Mutating a minibinder against a bacterial ricin B lectin domain-containing protein

The target was a bacterial ricin B lectin domain-containing protein, or possibly one domain of it: MRKYSRTRRLMTASTVLVAGGVLLWPDAAVARPASPETPAGISGDFQLVNVETGKCATVAGGVSTENNVRLVQFNCDTHPSRRWTISTNNGNGRQFVNGQTRKCATVAGGVSTENNVELVQFNCDTHPSRRWFVTNWNGSSYQLVNAQTRKCMTVAGGVSTENNVHLVQFTCDTDPSRRWVLRRVGQILD

The starting design was a minibinder of 63 residues: MRFRRVRAIRDEDGNLVAPADAVFYDPRTGRRYRARDIRDPPFDTLDLMERAESGELELEVEE

The predicted pose of the binder on its target:
């Protein structure tokens, strides 16, 4: 498939900079005239809302920190497991770190490119399957594409709106279940 | 072929929003990227959205 690329400059609505006037170093250092600034980028806490089902990606049961606990869809409530911290892109995609368990979304086993392989949580190590590209914007939603397998995050079967239907990888086709709204919640500045 | 500048904005919930047919123009390199076409490393569409918001890239639509 041949890519087409176009780019346009946007207004300087820059990353929010928080001027850090708080100098809480352990010693009595002189006050700094300006704090180091970290760009606020896209990183932050998000719900991942499936376009077809309206449900949120989460970890089954919501609390276990074990590797290989299944990812499922569930009501988009305020439980921390419905939230994901999305890292900056390091050139090989982004970690999606669960707000409750602090584990990364990944493909079970890490390497299979077959459709319907389950998504699970796992240690946020350096394996490429722990990383996802947020891409293919269509005006309201993205596809989430695994950096190792090149498959899309989706809900098994693609249509059920029931809680606890598991998440799987699947070919990045045009089905709405391959698409996710990144809904920012509980913003953490810095 | 002509391009019209548009704005990428954050909505009231803080989500980055741009037109479906958005194009990202890099004035440093002269390259353009369609929002729908970015599927390959080393960057994703969200990178381009962030850079458009910061003013590093120009956001356009084709006329």
């Amino acid at each position: 498939m041949r890519k087409y690329s176009r780019t346009r400059r946007l207004m300087t609505a820059s990353t929010v900079l928080v001027a850090g006037g708080v100098l809480l170093w352990p010693d009595a250092a002189v006050a700094r005239p300006a704090s180091p600034e970290t760009p606020a980028g896209i990183s932050g806490d998000f719900q991942l809302v499936n376009v077809e089902t309206g449900k949120c990606a989460t970890v089954a049961g919501g609390v276990s920190t074990e590797n290989n606990v299944r990812l499922v869809q569930f009501n988009c409530d305020t439980h921390p497991s419905r939230r994901w911290t999305i890292s900056t892109n390091n050139g090989n995609g982004r970690q999606f770190v669960n707000g409750q368990t602090r584990k990364c979304a990944t493909v079970a086993g890490g390497v299979s490119t077959e459709n319907n392989v389950e998504l699970v949580q796992f240690n946020c190590d350096t394996h490429p399957s722990r990383r996802w590209f947020v891409t293919n914007w269509n005006g309201s939603s993205y596809q989430l594409v695994n950096a190792q397998t090149r498959k899309c995050m989706t809900v098994a079967g693609g249509v059920s709106t029931e809680n606890n239907v598991h998440l799987v990888q699947f070919t990045c086709d045009t089905d709405p279940s391959r698409r996710w709204v990144l809904r920012r919640v509980g913003q953490i500045l810095d | 072929m002509r391009f019209r500048r548009v704005r990428a904005i954050r909505d009231e919930d803080g989500n980055l929003v741009a037109p479906a047919d958005a194009v990202f123009y890099d004035p440093r390199t002269g390259r353009r990227y369609r929002a729908r076409d970015i599927r390959d490393p080393p960057f994703d569409t969200l990178d381009l959205m962030e850079r458009a918001e910061s003013g590093e890239l120009e956001l356009e639509v084709e006329e």

The site centred on the target's stretch from F133 to W137, together with Y142 and the positively charged R94. The binder met it with a loop and the start of its first helix, where T45 and L46 made backbone hydrogen bonds to target V134, and D44, D47 and E50 formed salt bridges with target R94. Earlier in the binder's chain, loop residues reached target W137 and R184.

All the structures here were computed, and every verdict on binding is a prediction drawn from a modelled interface, with nothing measured. Each step was made from the best design so far, called the reference, and compared with it.

Step 1. F43Y, in the loop before the first helix, was predicted to be beneficial. The phenylalanine had made no lasting contact, and the tyrosine only grazed target N89. The binder shifted, and its L46 lost contact with target Y142. These contacts did not explain the gain, but the design with Y43 became the reference.

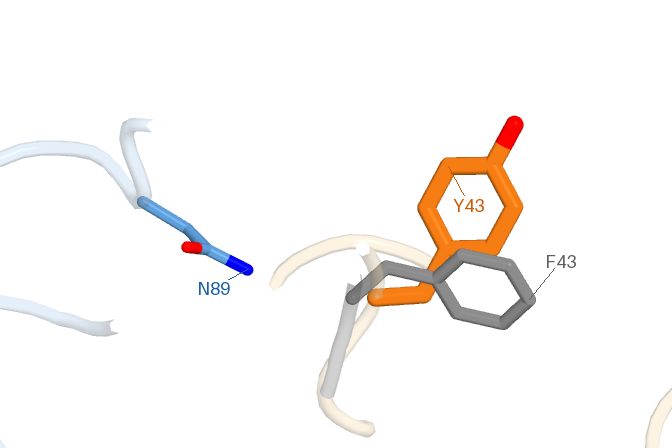
F43Y is shown with target N89, the old side chain in gray, the new one in orange and the target in blue. Dashes in these pictures mark polar contacts in a single prediction; the text counts only contacts that most of the models share.

Step 2. M49F, in the first helix, was predicted to be neutral. Methionine had rested against target W137, and phenylalanine reached both W137 and Y142 as the binder moved. An aromatic ring is a natural partner for such residues, yet the wider contact brought no clear benefit, and the reference kept M49.

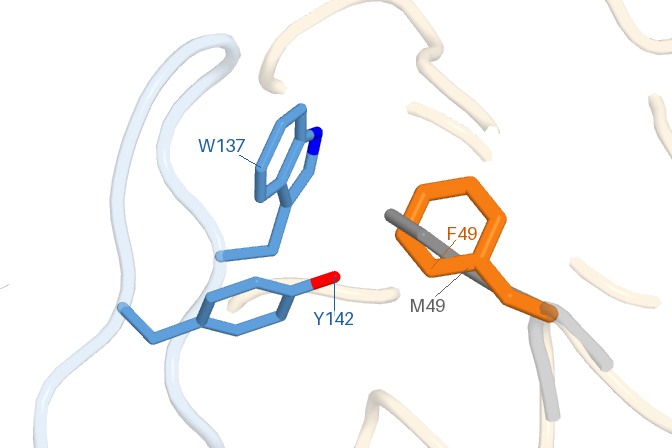
M49F is shown beside target W137 and Y142.

Step 3. With the loop mutation A18E, computed binding went down sharply. Alanine had hydrogen-bonded through its backbone to target W137, whereas the glutamate variant could not be placed reliably on the target. A longer, charged side chain may have been hard to accommodate beside the tryptophan. Alanine stayed.

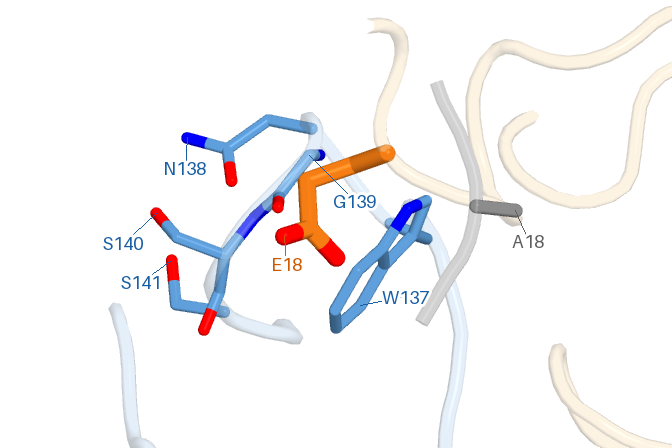
A18E is laid onto the earlier design's pose, with target W137 through S141.

Step 4. A18I, at the same position, made the modelled interaction weaker. Isoleucine kept the backbone hydrogen bond and added packing against target W137. However, the binder shifted, its V17 and A35 came away from that tryptophan, and its E50 lost a hydrogen bond to target S43. The extra bulk apparently cost more elsewhere than it earned locally, and the mutation was dropped.

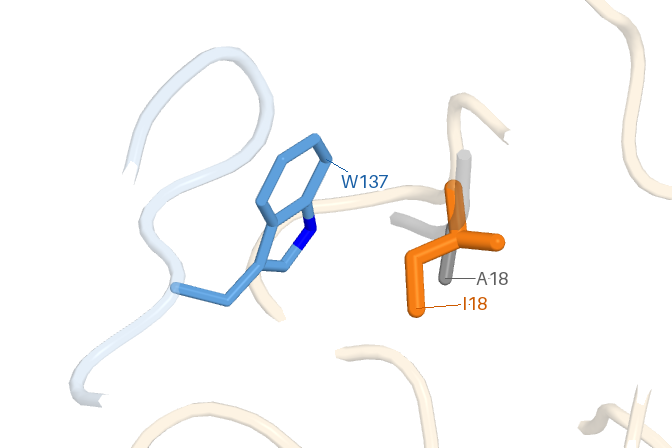
A18I is shown next to target W137.

Step 5. D40P/R51F gave a predicted gain. In the loop, D40 had lacked a steady partner, while proline lay against target F133 and T135 and hydrogen-bonded through its backbone to target R150. Helix position 51 had no lasting contact before or after. As the binder moved, its A35 left target W137 and its I38 lost a backbone hydrogen bond to target T135. The new contacts made the proline a plausible contributor, though neither mutation was tested alone. Both were carried forward.

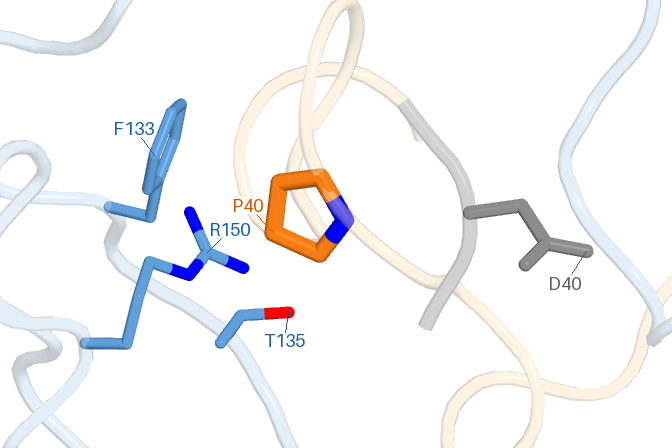
D40P is shown with target F133, T135 and R150, the old binder laid onto the new pose.

Step 6. M49F was tried again on this new reference, and the modelled interaction got stronger. As before, the ring extended methionine's contact with target W137 to include Y142. This time the accompanying shift gave binder E50 a salt bridge with target R94, while binder G14 lost its backbone hydrogen bond to target R184. The contrast with step 2 suggested that the ring's value depended on how the binder sat after D40P/R51F. F49 joined the reference.

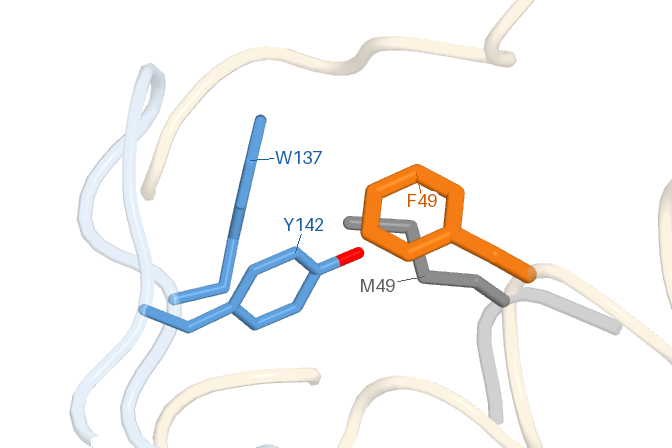
M49F is drawn with the target's W137 and Y142.

Step 7. The A18R/E50Q variant was expected to be a much weaker binder. Arginine traded alanine's backbone hydrogen bond to target W137 for packing on that ring and a hydrogen bond to target Y142. In the helix, E50 had engaged target S43 and R94, but the uncharged glutamine merely brushed target G41, I42 and R94. Binder A20 also parted from target N138, and binder F49 from target Y142. Added bulk, lost charge or both could have been responsible, and neither mutation was kept.

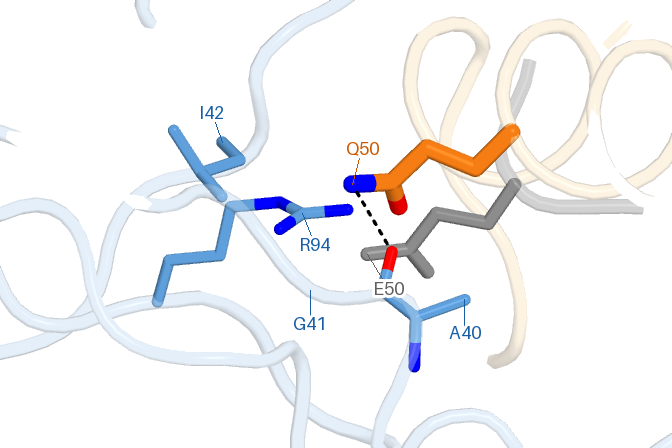
E50Q is shown with target A40, G41, I42 and R94, the old binder laid onto the new pose.

Step 8. E50P brought a large predicted loss. Glutamate had supplied a hydrogen bond to target S43 and a salt bridge to target R94, and with proline no dependable arrangement of the complex emerged. Proline's side chain can make neither interaction, and its lack of a backbone amide hydrogen may also have disturbed the helix. The reference stood.

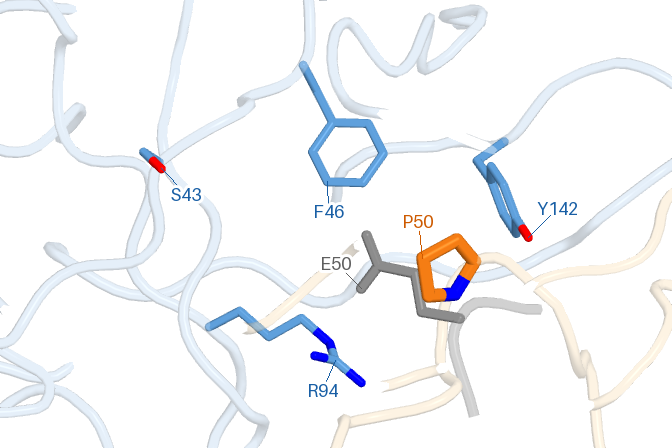
E50P is shown among target S43, F46, R94 and Y142.

Step 9. F49Y was predicted to be strongly deleterious. Like phenylalanine, tyrosine lay against target W137 and Y142, and in a shifted pose it even added a hydrogen bond to W137. The contacts did not account for the result. Perhaps the hydroxyl was costly to bury between aromatic neighbours. Phenylalanine was retained.

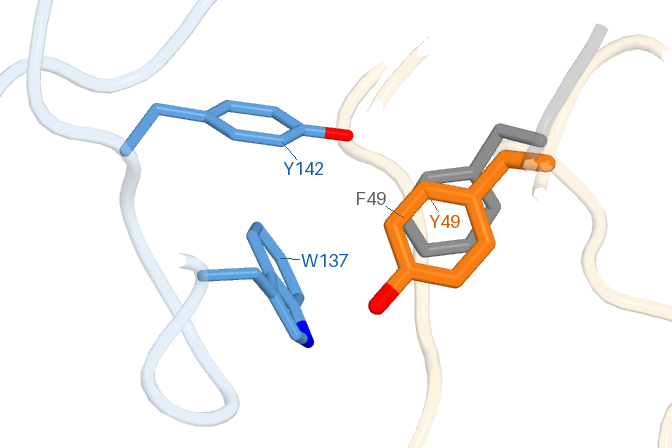
F49Y is shown with target W137 and Y142, the old binder laid onto the new pose.

Step 10. A18W made the modelled interaction much weaker. The new tryptophan leaned on target W137, but the binder moved and the backbone hydrogen bond made by alanine disappeared. Taken with the glutamate, isoleucine and arginine variants, this suggested that position 18 had little room for a larger side chain, whatever its chemistry. Alanine again remained.

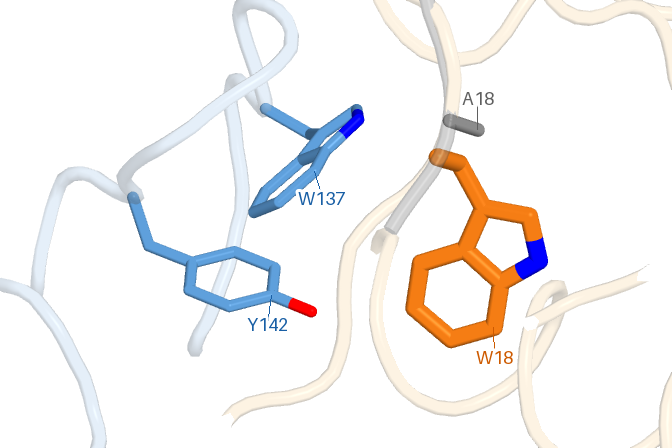
A18W is shown beside target W137 and Y142.

Step 11. Computed binding fell steeply with P41N. This loop proline had sat against target F133, and the asparagine variant could not be positioned with confidence. Proline offers a nonpolar surface to an aromatic ring and also restricts the backbone, so a flexible, polar replacement may have cost both contact and loop shape. The mutation was set aside.

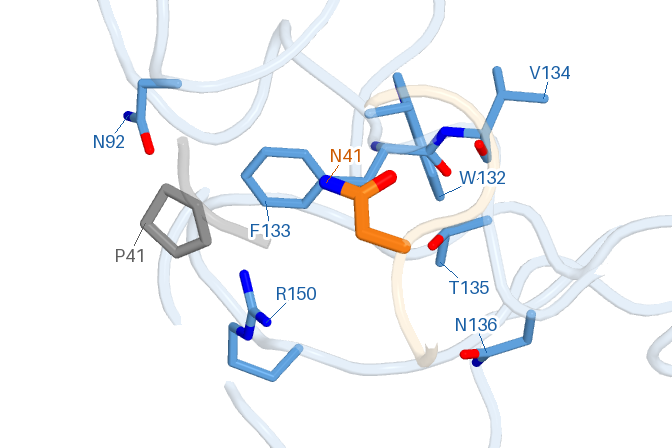
P41N is laid onto the earlier design's pose, with target N92, W132 through N136, and R150.

Step 12. P42E, at the next loop position, gave a large predicted loss. Glutamate preserved the proline's backbone hydrogen bond to target N89, but the binder shifted and its P40 no longer hydrogen-bonded to target R150. One reading is that P42 held the loop in a shape that served its neighbours. The reference was unchanged.

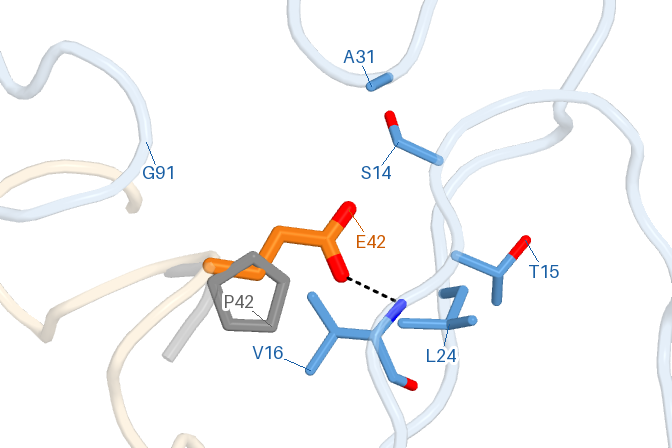
P42E is shown with target S14, T15, V16, L24, A31 and G91, the old binder laid onto the new pose.

Step 13. P40F/L46F was expected to be a far weaker binder. At position 40, phenylalanine touched target F133 and R150 but lacked proline's contact with T135 and its hydrogen bond to R150. At helix position 46, phenylalanine kept leucine's interactions with target R94 and V134 and also reached Y142, L182 and the target's own F46. Meanwhile the pose changed, and binder A18 lost its hydrogen bond to target W137. Broader packing did not rescue the pair, whose separate effects remained unknown, and both were discarded.

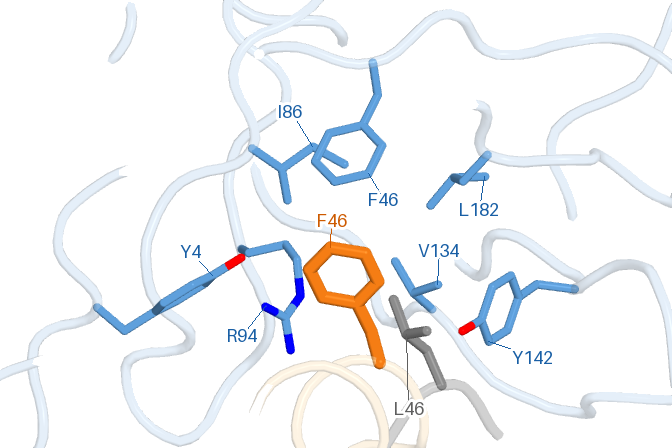
The binder's L46F is shown with target residues including F46, R94, V134, Y142 and L182.

Step 14. D44E, just before the first helix, was predicted to be highly deleterious. Aspartate had formed a salt bridge with target R94, nestled against F133 and V134, and hydrogen-bonded to the V134 backbone. The glutamate variant yielded no trustworthy pose. Since the charge was the same, the extra methylene probably spoiled a fit that depended on exact reach. D44 stayed.

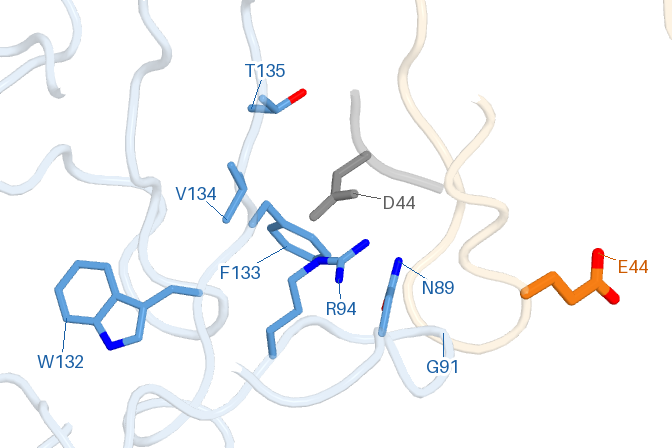
D44E is laid onto the earlier design's pose, with target residues including N89, R94, F133 and V134.

Step 15. With P41Q/L46I, the modelled interaction became far weaker. P41 had contacted target F133, while L46 had lain against target R94 and V134 and paired with the V134 backbone. The variant's placement was too uncertain to read new contacts. Losing the proline might have sufficed, given step 11, although isoleucine's branch near the backbone could also have fitted poorly. Neither mutation was adopted.

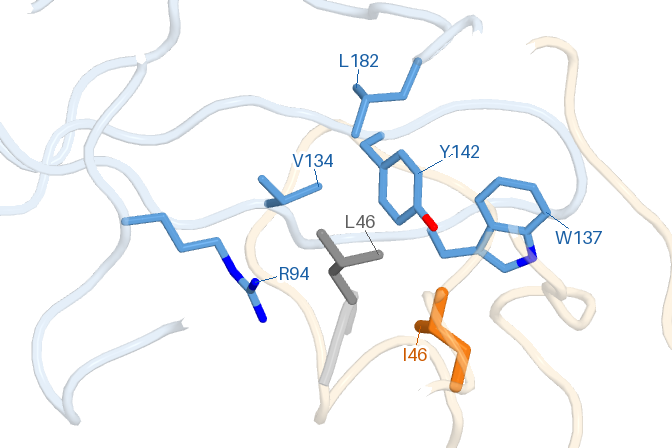
L46I is laid onto the earlier design's pose, with target R94, V134, W137, Y142 and L182.

Step 16. D13R/F49L sent computed binding down. Loop residue D13 had made a salt bridge with target R183, whereas arginine set a like charge against it, though it also hydrogen-bonded to the target's R184 backbone. Leucine only skimmed target W137 and Y142, where phenylalanine had packed. In the shifted pose, binder A35 regained target W137, but binder A20 left target N138 and binder E50 lost its salt bridge to target R94. Charge repulsion and poorer packing may both have contributed, and the pair was not kept.

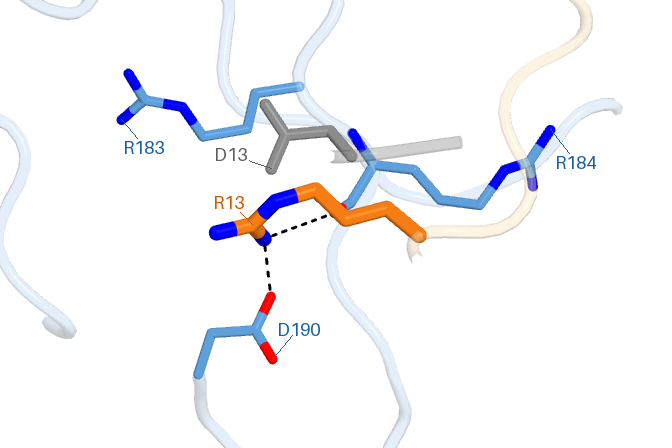
D13R is shown with target R183, R184 and D190.

The best design overall came from step 6, carried D40P/F43Y/M49F/R51F, and was expected to be a much stronger binder than the start: MRFRRVRAIRDEDGNLVAPADAVFYDPRTGRRYRARDIRPPPYDTLDLFEFAESGELELEVEE

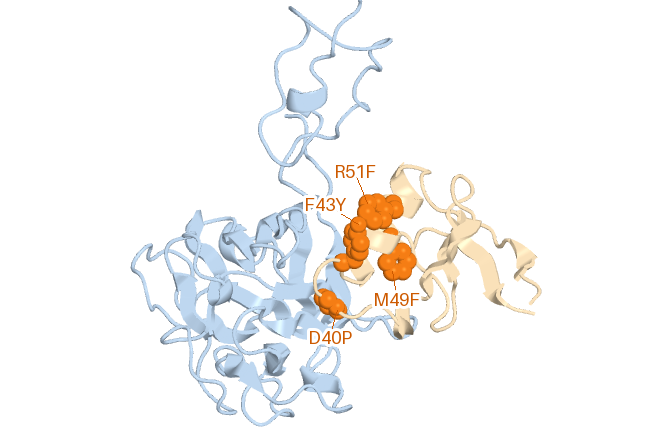
The whole final complex is shown with the target in pale blue, the binder in pale orange and the side chains that differ from the start as orange spheres.

For this target, the predictions favored an interface carried by binder positions 40 to 50. At its centre, T45 and L46 paired with the backbone of target V134, and T45 also hydrogen-bonded to target T135 and N136. Acidic side chains at 44, 47 and 50 gathered around target R94, with the shorter aspartate preferred at 44. T45 and D47 were never varied, so their case rested on contacts alone.

Around that core, the predictions favored prolines at 40, 41 and 42, the first two lying against target F133, and tyrosine at 43, for unclear reasons. Phenylalanine at 49 suited target W137 and Y142 once D40P/R51F was present. Position 18 did best as a small alanine with its backbone bonded to target W137, and an acid at 13 complemented target R183, although its effect was never isolated.

The changes to avoid, as modelled, were enlarging 18, replacing the loop prolines, lengthening 44, adding a hydroxyl at 49 and putting proline at 50. Replacing L46, reversing the charge at 13, and using leucine at 49 or glutamine at 50 also fared badly, but only in paired mutations. Extra contact at one residue was no guarantee of a predicted gain, particularly when it disturbed the binder's other interactions.